# Tuning a minibinder against a Pseudomonas anti-anti-sigma factor

The starting design is a 77-residue minibinder that rests its first and third helices against an anti-anti-sigma factor from Pseudomonas. All structures and binding effects here are computed, not measured.

Target sequence: MSTQAHLGEKVPGVMTLSGLLDHQTTVSLRQEGQRYIQQSSTDVIVIDCAGVERSNSAGLSLLLSFQRDVLQAGKKLEVWNLPADMKQIASVSGLLDILPLSH

Starting design: MTEEELIENQRALIEISFLIARRFLKLNGKSKPSEKLLEYYLKAAEEYYDKGEIPEAYSTISKGMDVMQKMIFFPEN

The two are predicted to dock like this:
């Protein structure tokens, strides 16, 4: 488990992302998050990004991969506290409308 | 994480990165900044689809994503 980035659980169904999201840390976090999504008993999965200190396109890729996992599990996704950098990348790439933001 | 799990996760992230890159290129056209992203995208696609070199493709498209990110945050004046 990377010490530079971390995936945790705030309460059942709410997983947290924290630290530095880059192309290396997102690979292990994808596996951790996929496992969490598959094993969770809740119908809604929340990804809370409040602890993310720095992110980039790798973070956006990670979130979109989690969206695929949640949909494949027959669940719904909400994303809380999306970092501004990820939001701007998604906007310029025409992907904002597919992210389930809860403001 | 096993090597099989690593490759599976890289494959998924490559495919998402390809989606993002294609969307960005479609919306931003053939501007000079987009040419660098296209070069990385095409090389990564060759590594991914033609050669089956997953770790290499992940590295290549990640560099492309970094170029795209710089274009978004530091656009040409």
């Amino acid at each position: 488990m990377s010490t530079q980035a971390h995936l945790g659980e705030k309460v059942p169904g709410v997983m947290t992302l924290s630290g530095l999201l880059d192309h290396q840390t997102t690979v292990s976090l994808r596996q951790e998050g996929q496992r969490y999504i598959q094993q969770s008993s809740t119908d809604v999965i929340v990804i809370d990004c409040a602890g993310v200190e720095r992110s980039n396109s790798a973070g956006l890729s990670l979130l979109l991969s989690f969206q695929r996992d949640v949909l494949q599990a027959g669940k719904k996704l909400e994303v809380w506290n999306l970092p501004a950098d990820m939001k701007q990348i998604a906007s310029v790439s025409g992907l904002l409308d597919i992210l389930p933001l809860s403001h | 994480m096993t090597e099989e799990e690593l490759i599976e996760n890289q494959r998924a992230l490559i495919e998402i990165s390809f989606l993002i890159a294609r969307r960005f290129l479609k919306l931003n056209g053939k501007s000079k900044p987009s040419e660098k992203l296209l070069e990385y995208y095409l090389k990564a696609a060759e590594e991914y689809y033609d050669k089956g070199e997953i770790p290499e493709a992940y590295s290549t498209i990640s560099k492309g994503m970094d170029v795209m990110q710089k274009m978004i945050f530091f656009p040409e004046n």

Along binder helix 1, N9 hydrogen-bonds to target R30 and Q31, L13 lies against target V27, R30 and S61, and I20 meets target L60, S61, L64 and L95. Binder E15 forms a salt bridge with target R68. Helix 3 runs from Y58, beside target H23, to I72 and F73, which cover target Q88 and I89.

Each mutant is built on the current lead, initially this design, and compared with it.

## 1. E5Q/L13Y/Y58V

Does E5Q/L13Y/Y58V improve binding over the starting design?

Prediction: No, binding declines sharply.

Y13 trades leucine's contacts for target H23 and A58, while V58 loses tyrosine's hydrogen bonds to target H23 and T26. Q5 still bonds to target Q31, so the other two mutations are the likelier culprits.

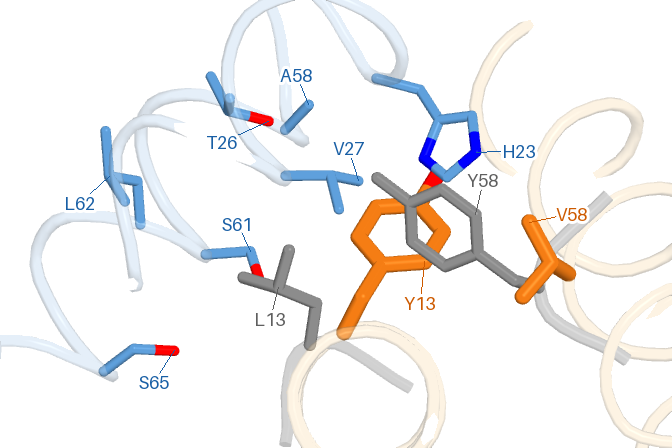
L13Y and Y58V near target H23, T26 and V27, with old side chains gray, new ones orange and target residues blue. These views use one predicted model apiece and draw its polar contacts as dashes; some don't hold up in repeat predictions, and the text doesn't count them.

## 2. L6V/N9Y/F73E

What does L6V/N9Y/F73E do to affinity?

Prediction: It lowers it greatly.

Y9 touches target R30 and Q31 without asparagine's hydrogen bonds. E73 gives up phenylalanine's packing against target D85, Q88 and I89, and its charge may repel that aspartate. Binder position 6 only grazes target V27 either way.

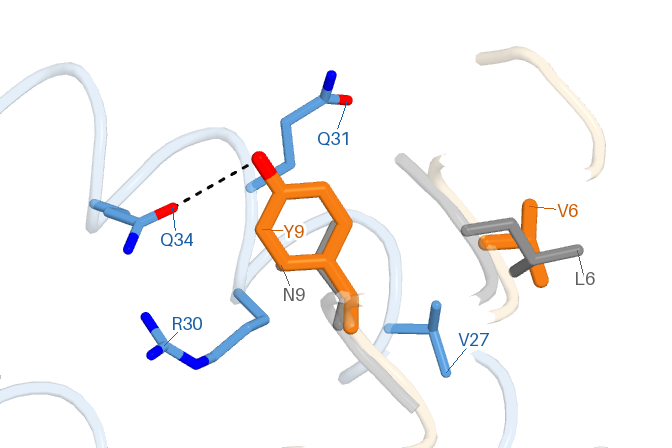
N9Y and L6V beside target V27, R30 and Q31.

## 3. Q69D

How would binding shift with Q69D?

Prediction: It would probably strengthen.

On helix 3, Q69 touches target N56 and hydrogen-bonds to the backbone of target S57. The shorter D69 keeps that bond, adds one to the serine's side chain and packs against it. A compact carboxylate seems well suited to engaging both backbone and hydroxyl. This mutant becomes the current lead.

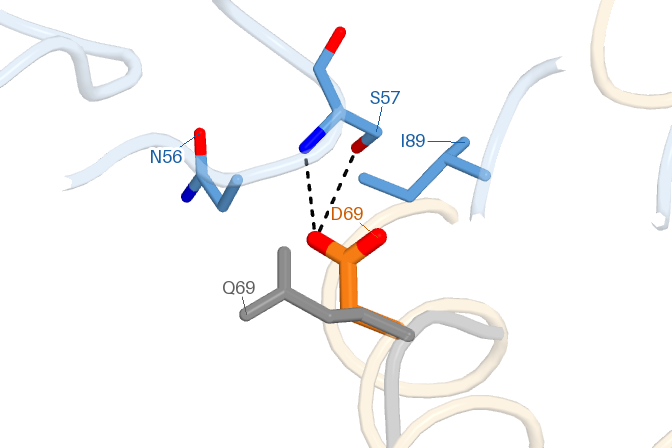
Q69D with target N56, S57 and I89.

## 4. N9Y

Is N9Y bad news for binding?

Prediction: Yes, binding suffers badly.

Tested alone, Y9 again loses the hydrogen bonds to target R30 and Q31, and nearby binder E5 stops packing against that glutamine. The ring may be too bulky for this stretch of helix 1 to sit comfortably.

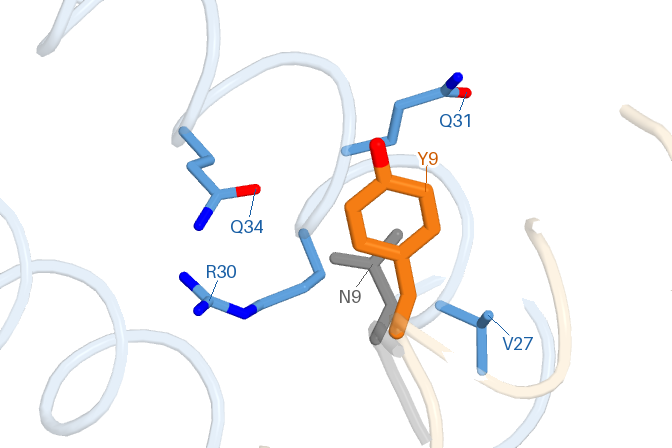
N9Y facing target R30, Q31 and Q34.

## 5. I16P/E47L/M71P

Should I16P/E47L/M71P go into an affinity-maturation round?

Prediction: It is optional, as binding seems unaffected.

P16 retains isoleucine's contacts with target S61, L64 and S65, and binder positions 47 and 71 make no lasting contact before or after. Proline usually strains helices, but no net cost shows here. Binder N9 swaps its hydrogen bonds to target R30 and Q31 for one to the target V27 backbone, suggesting that the original pair is replaceable.

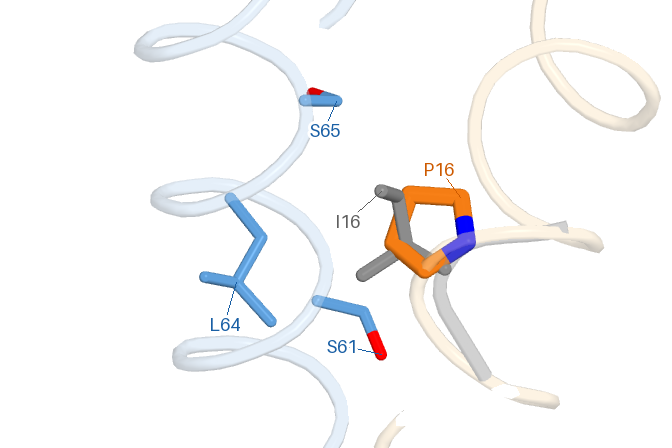
I16P against target S61, L64 and S65.

## 6. N9S/I16A/L27A

Does N9S/I16A/L27A bind better than the current lead?

Prediction: Yes, binding improves.

Three helix 1 side chains shrink. S9 bonds to the target V27 backbone in place of target R30 and Q31, A16 keeps only target S61, and A27 largely lets go of target S93. Meanwhile, binder L13 gains target T26 and L62. Less bulk may let the helix settle better, though no single mutation can take the credit. All three join Q69D in the current lead.

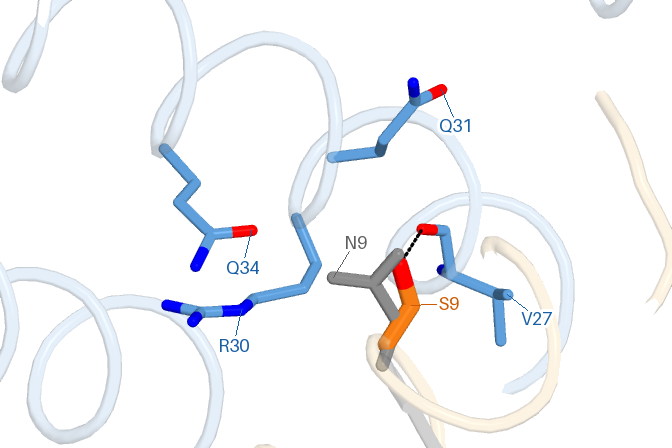
N9S beside target V27, R30 and Q31.

## 7. A16G/S17N/R23E

What happens to affinity with A16G/S17N/R23E?

Prediction: It holds steady.

G16 only brushes the target, but N17 preserves hydrogen bonding to target S61. E23 loses arginine's bond to the target G94 backbone while staying against target L95. New backbone bonds from binder A12 and L13 may offset the losses. The lead is unchanged.

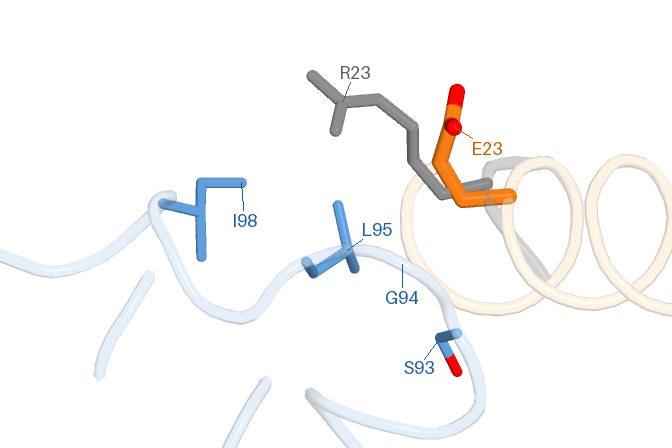
R23E near target G94 and L95.

## 8. S17R

How would binding respond to S17R?

Prediction: It would likely weaken.

R17 exchanges serine's hydrogen bond to target S61 for one to target H23. It also lies against target A58 and S61, while binder L13 loses contact with the latter. The long side chain may be crowding its neighbor.

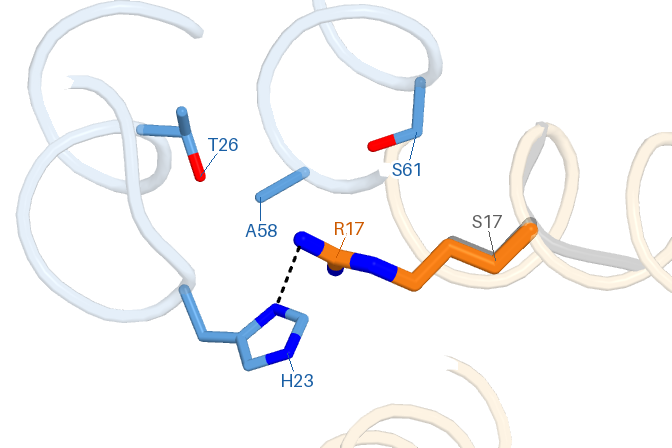
S17R among target H23, A58 and S61.

## 9. R23Q

Does R23Q spell trouble for binding?

Prediction: No, the effect is neutral.

Like glutamate earlier, Q23 keeps touching target L95 and drops the bond to the target G94 backbone. Neither that bond nor the positive charge appears important. The lead keeps R23.

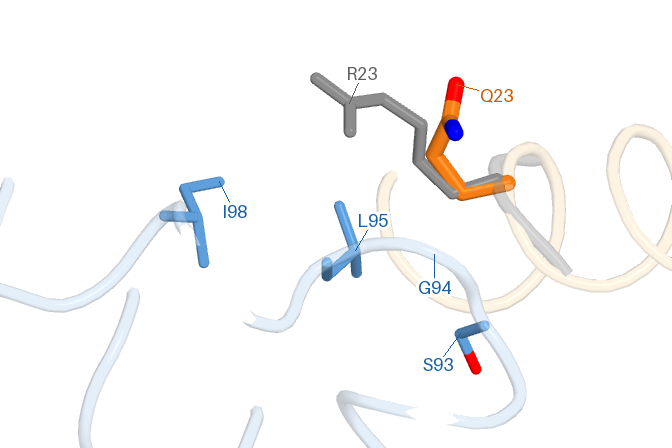
R23Q alongside target G94 and L95.

## 10. M1G/L13H/Y58H

Is M1G/L13H/Y58H worth taking into affinity maturation?

Prediction: No, it seems to undermine binding.

H13 gains hydrogen bonds to target H23 and T26 but loses leucine's packing against target R30, S61 and L62, plausibly a poor trade. G1 also sheds methionine's packing against target S28 and Q31, so blame is uncertain. H58 reproduces tyrosine's contacts.

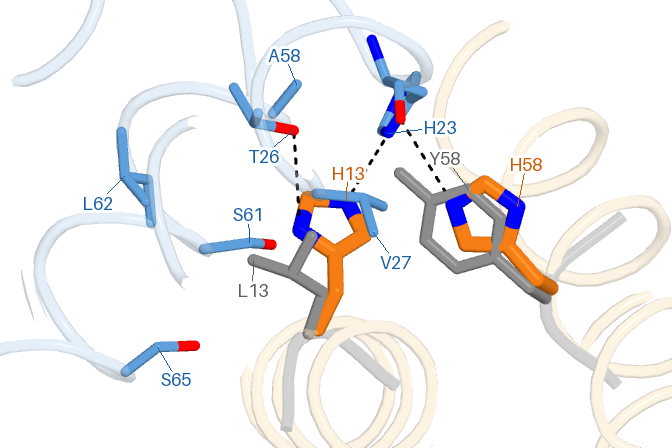
L13H and Y58H near target H23, T26 and V27.

## 11. L6I/S62T/M68L

Does L6I/S62T/M68L improve on the current lead?

Prediction: No, binding is on a par.

These are conservative swaps. T62 touches target H23 as serine does, and binder positions 6 and 68 stay at the fringe of the interface. Binder D66 loses its hydrogen bond to that histidine at no evident cost. None is carried forward.

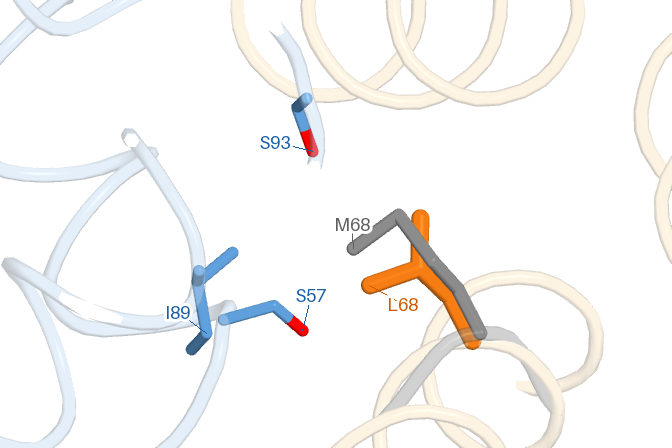
M68L near target S57, I89 and S93.

## 12. L13Y/S17N/F73N

What does L13Y/S17N/F73N do to affinity?

Prediction: It lowers it steeply.

Y13 touches only target H23 and V27, N17 lacks serine's bond to target S61, and N73 loses all of phenylalanine's contacts. Binder S9 disengages too. Since S17N is tolerated in mutant 7, losing a hydrophobic anchor on each helix is the likelier cause.

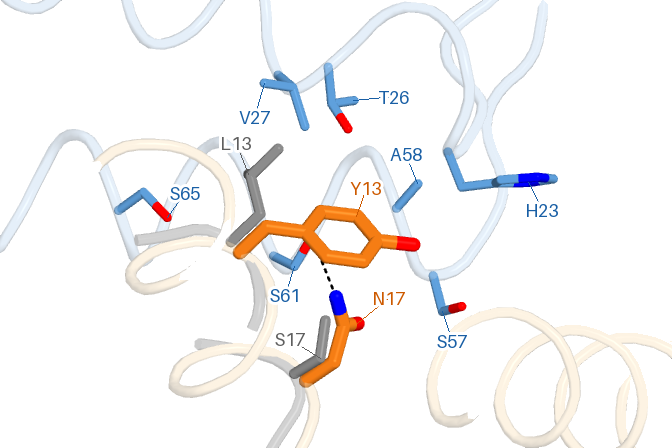
L13Y and S17N with target H23, V27 and S61.

## 13. S9P

How would binding shift if the binder took on S9P?

Prediction: It would probably stay put.

P9 keeps serine's packing against target V27 and R30 without its hydrogen bond. Set beside the tyrosine result, this suggests that size matters more here than hydrogen bonding. The lead retains S9.

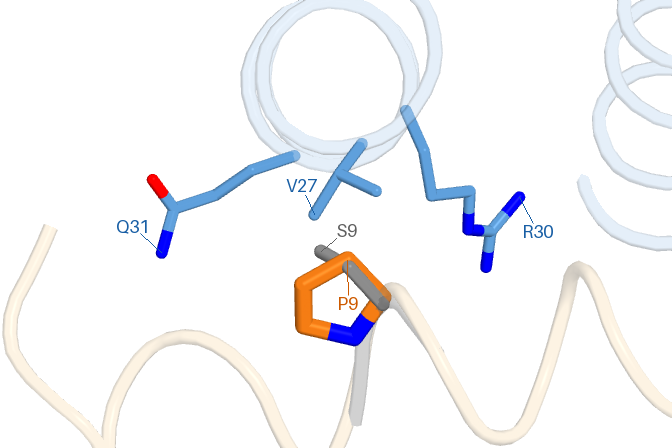
S9P against target V27, R30 and Q31.

## 14. L13E/N28L/F73Y

Is L13E/N28L/F73Y bad news for binding?

Prediction: Yes, binding falls a long way.

E13 hydrogen-bonds to target H23 and T26 but forfeits all of leucine's packing, and a charge in this partly nonpolar spot is probably costly. L28 replaces a bond to the target V92 backbone with simple contact, which may contribute. Y73 keeps phenylalanine's partners and adds a bond to the target D85 backbone, making it a weaker suspect.

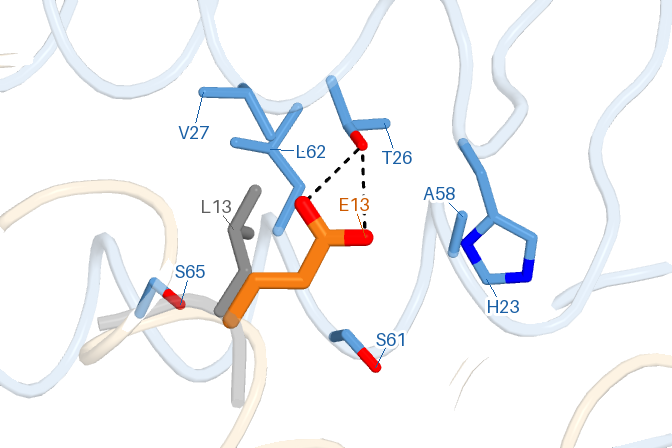
L13E among target H23, T26, V27 and L62.

## 15. Y58F

Does Y58F belong in an affinity-maturation round?

Prediction: It is optional, with binding apparently unchanged.

Removing the hydroxyl removes a bond to the target H23 backbone, but F58 still lies against target V27 and now rests on the histidine too. The ring seems sufficient. The lead keeps Y58.

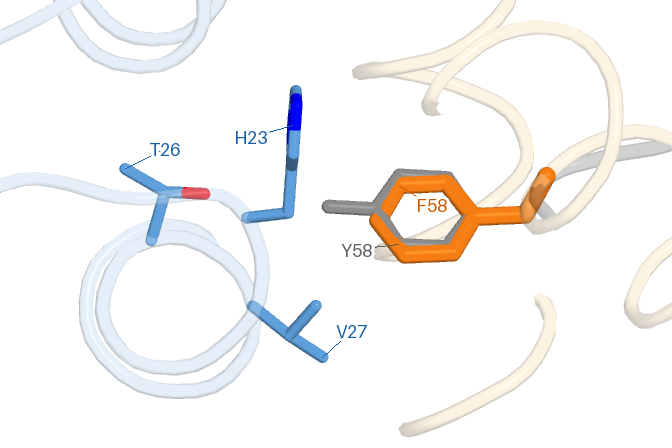
Y58F beside target H23, T26 and V27.

## 16. I20T/D66S/D69S

Does I20T/D66S/D69S bind better than the current lead?

Prediction: No, binding declines sharply.

The smaller, more polar T20 keeps target L95 but loses target L60, S61 and L64. S69 gives up aspartate's bonds to target S57, and S66 loses the bond to target H23. That last bond also vanishes in neutral mutants, which points toward binder positions 20 and 69 without separating them.

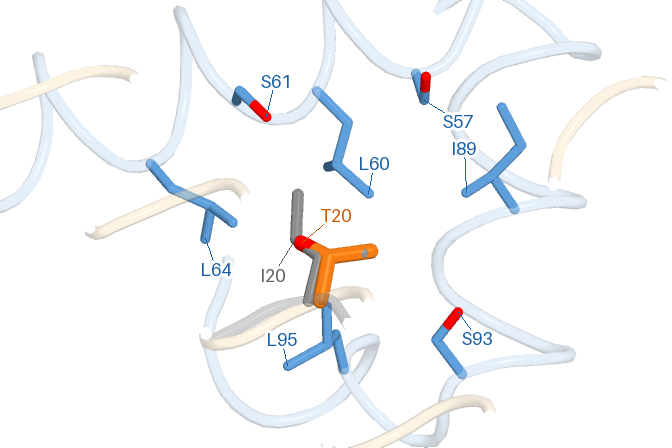
I20T facing target L60, S61, L64 and L95.

## What this target wants from a binder

The best design overall is mutant 6, carrying N9S/I16A/L27A/Q69D. It is predicted to bind far better than the start, with a confidently modelled interface.

Final design: MTEEELIESQRALIEASFLIARRFLKANGKSKPSEKLLEYYLKAAEEYYDKGEIPEAYSTISKGMDVMDKMIFFPEN

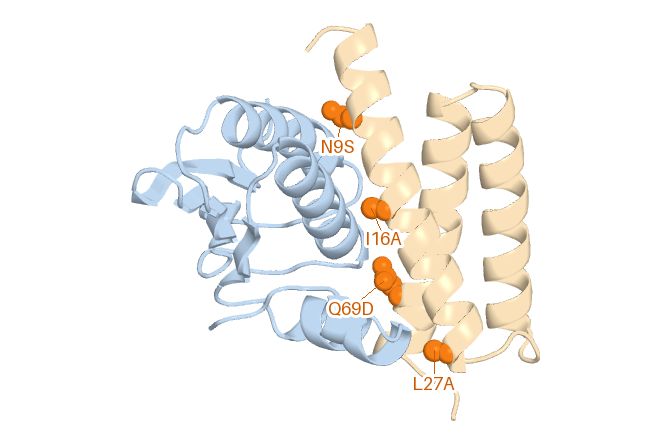
The final complex, with the target pale blue, the binder pale orange and side chains that differ from the start as orange spheres.

The predictions favor hydrophobic anchors on both contacting helices: L13 among target T26, V27, R30, S61 and L62, I20 on the target's leucine patch, and F73 over target Q88 and I89. The evidence for each comes from combined mutations, although every mutant replacing L13 fares worse. An aromatic ring at binder position 58 appears adequate without a hydroxyl.

Around those anchors, they favor compact side chains: aspartate at binder position 69 to hydrogen-bond with target S57, and small residues at 9, 16 and 17, facing target V27 and S61. Binder position 23 appears indifferent to charge.

For predicted binding, avoid bulk at binder positions 9 and 17, and avoid trading the anchors' packing for polar or charged groups, even when these bring new hydrogen bonds.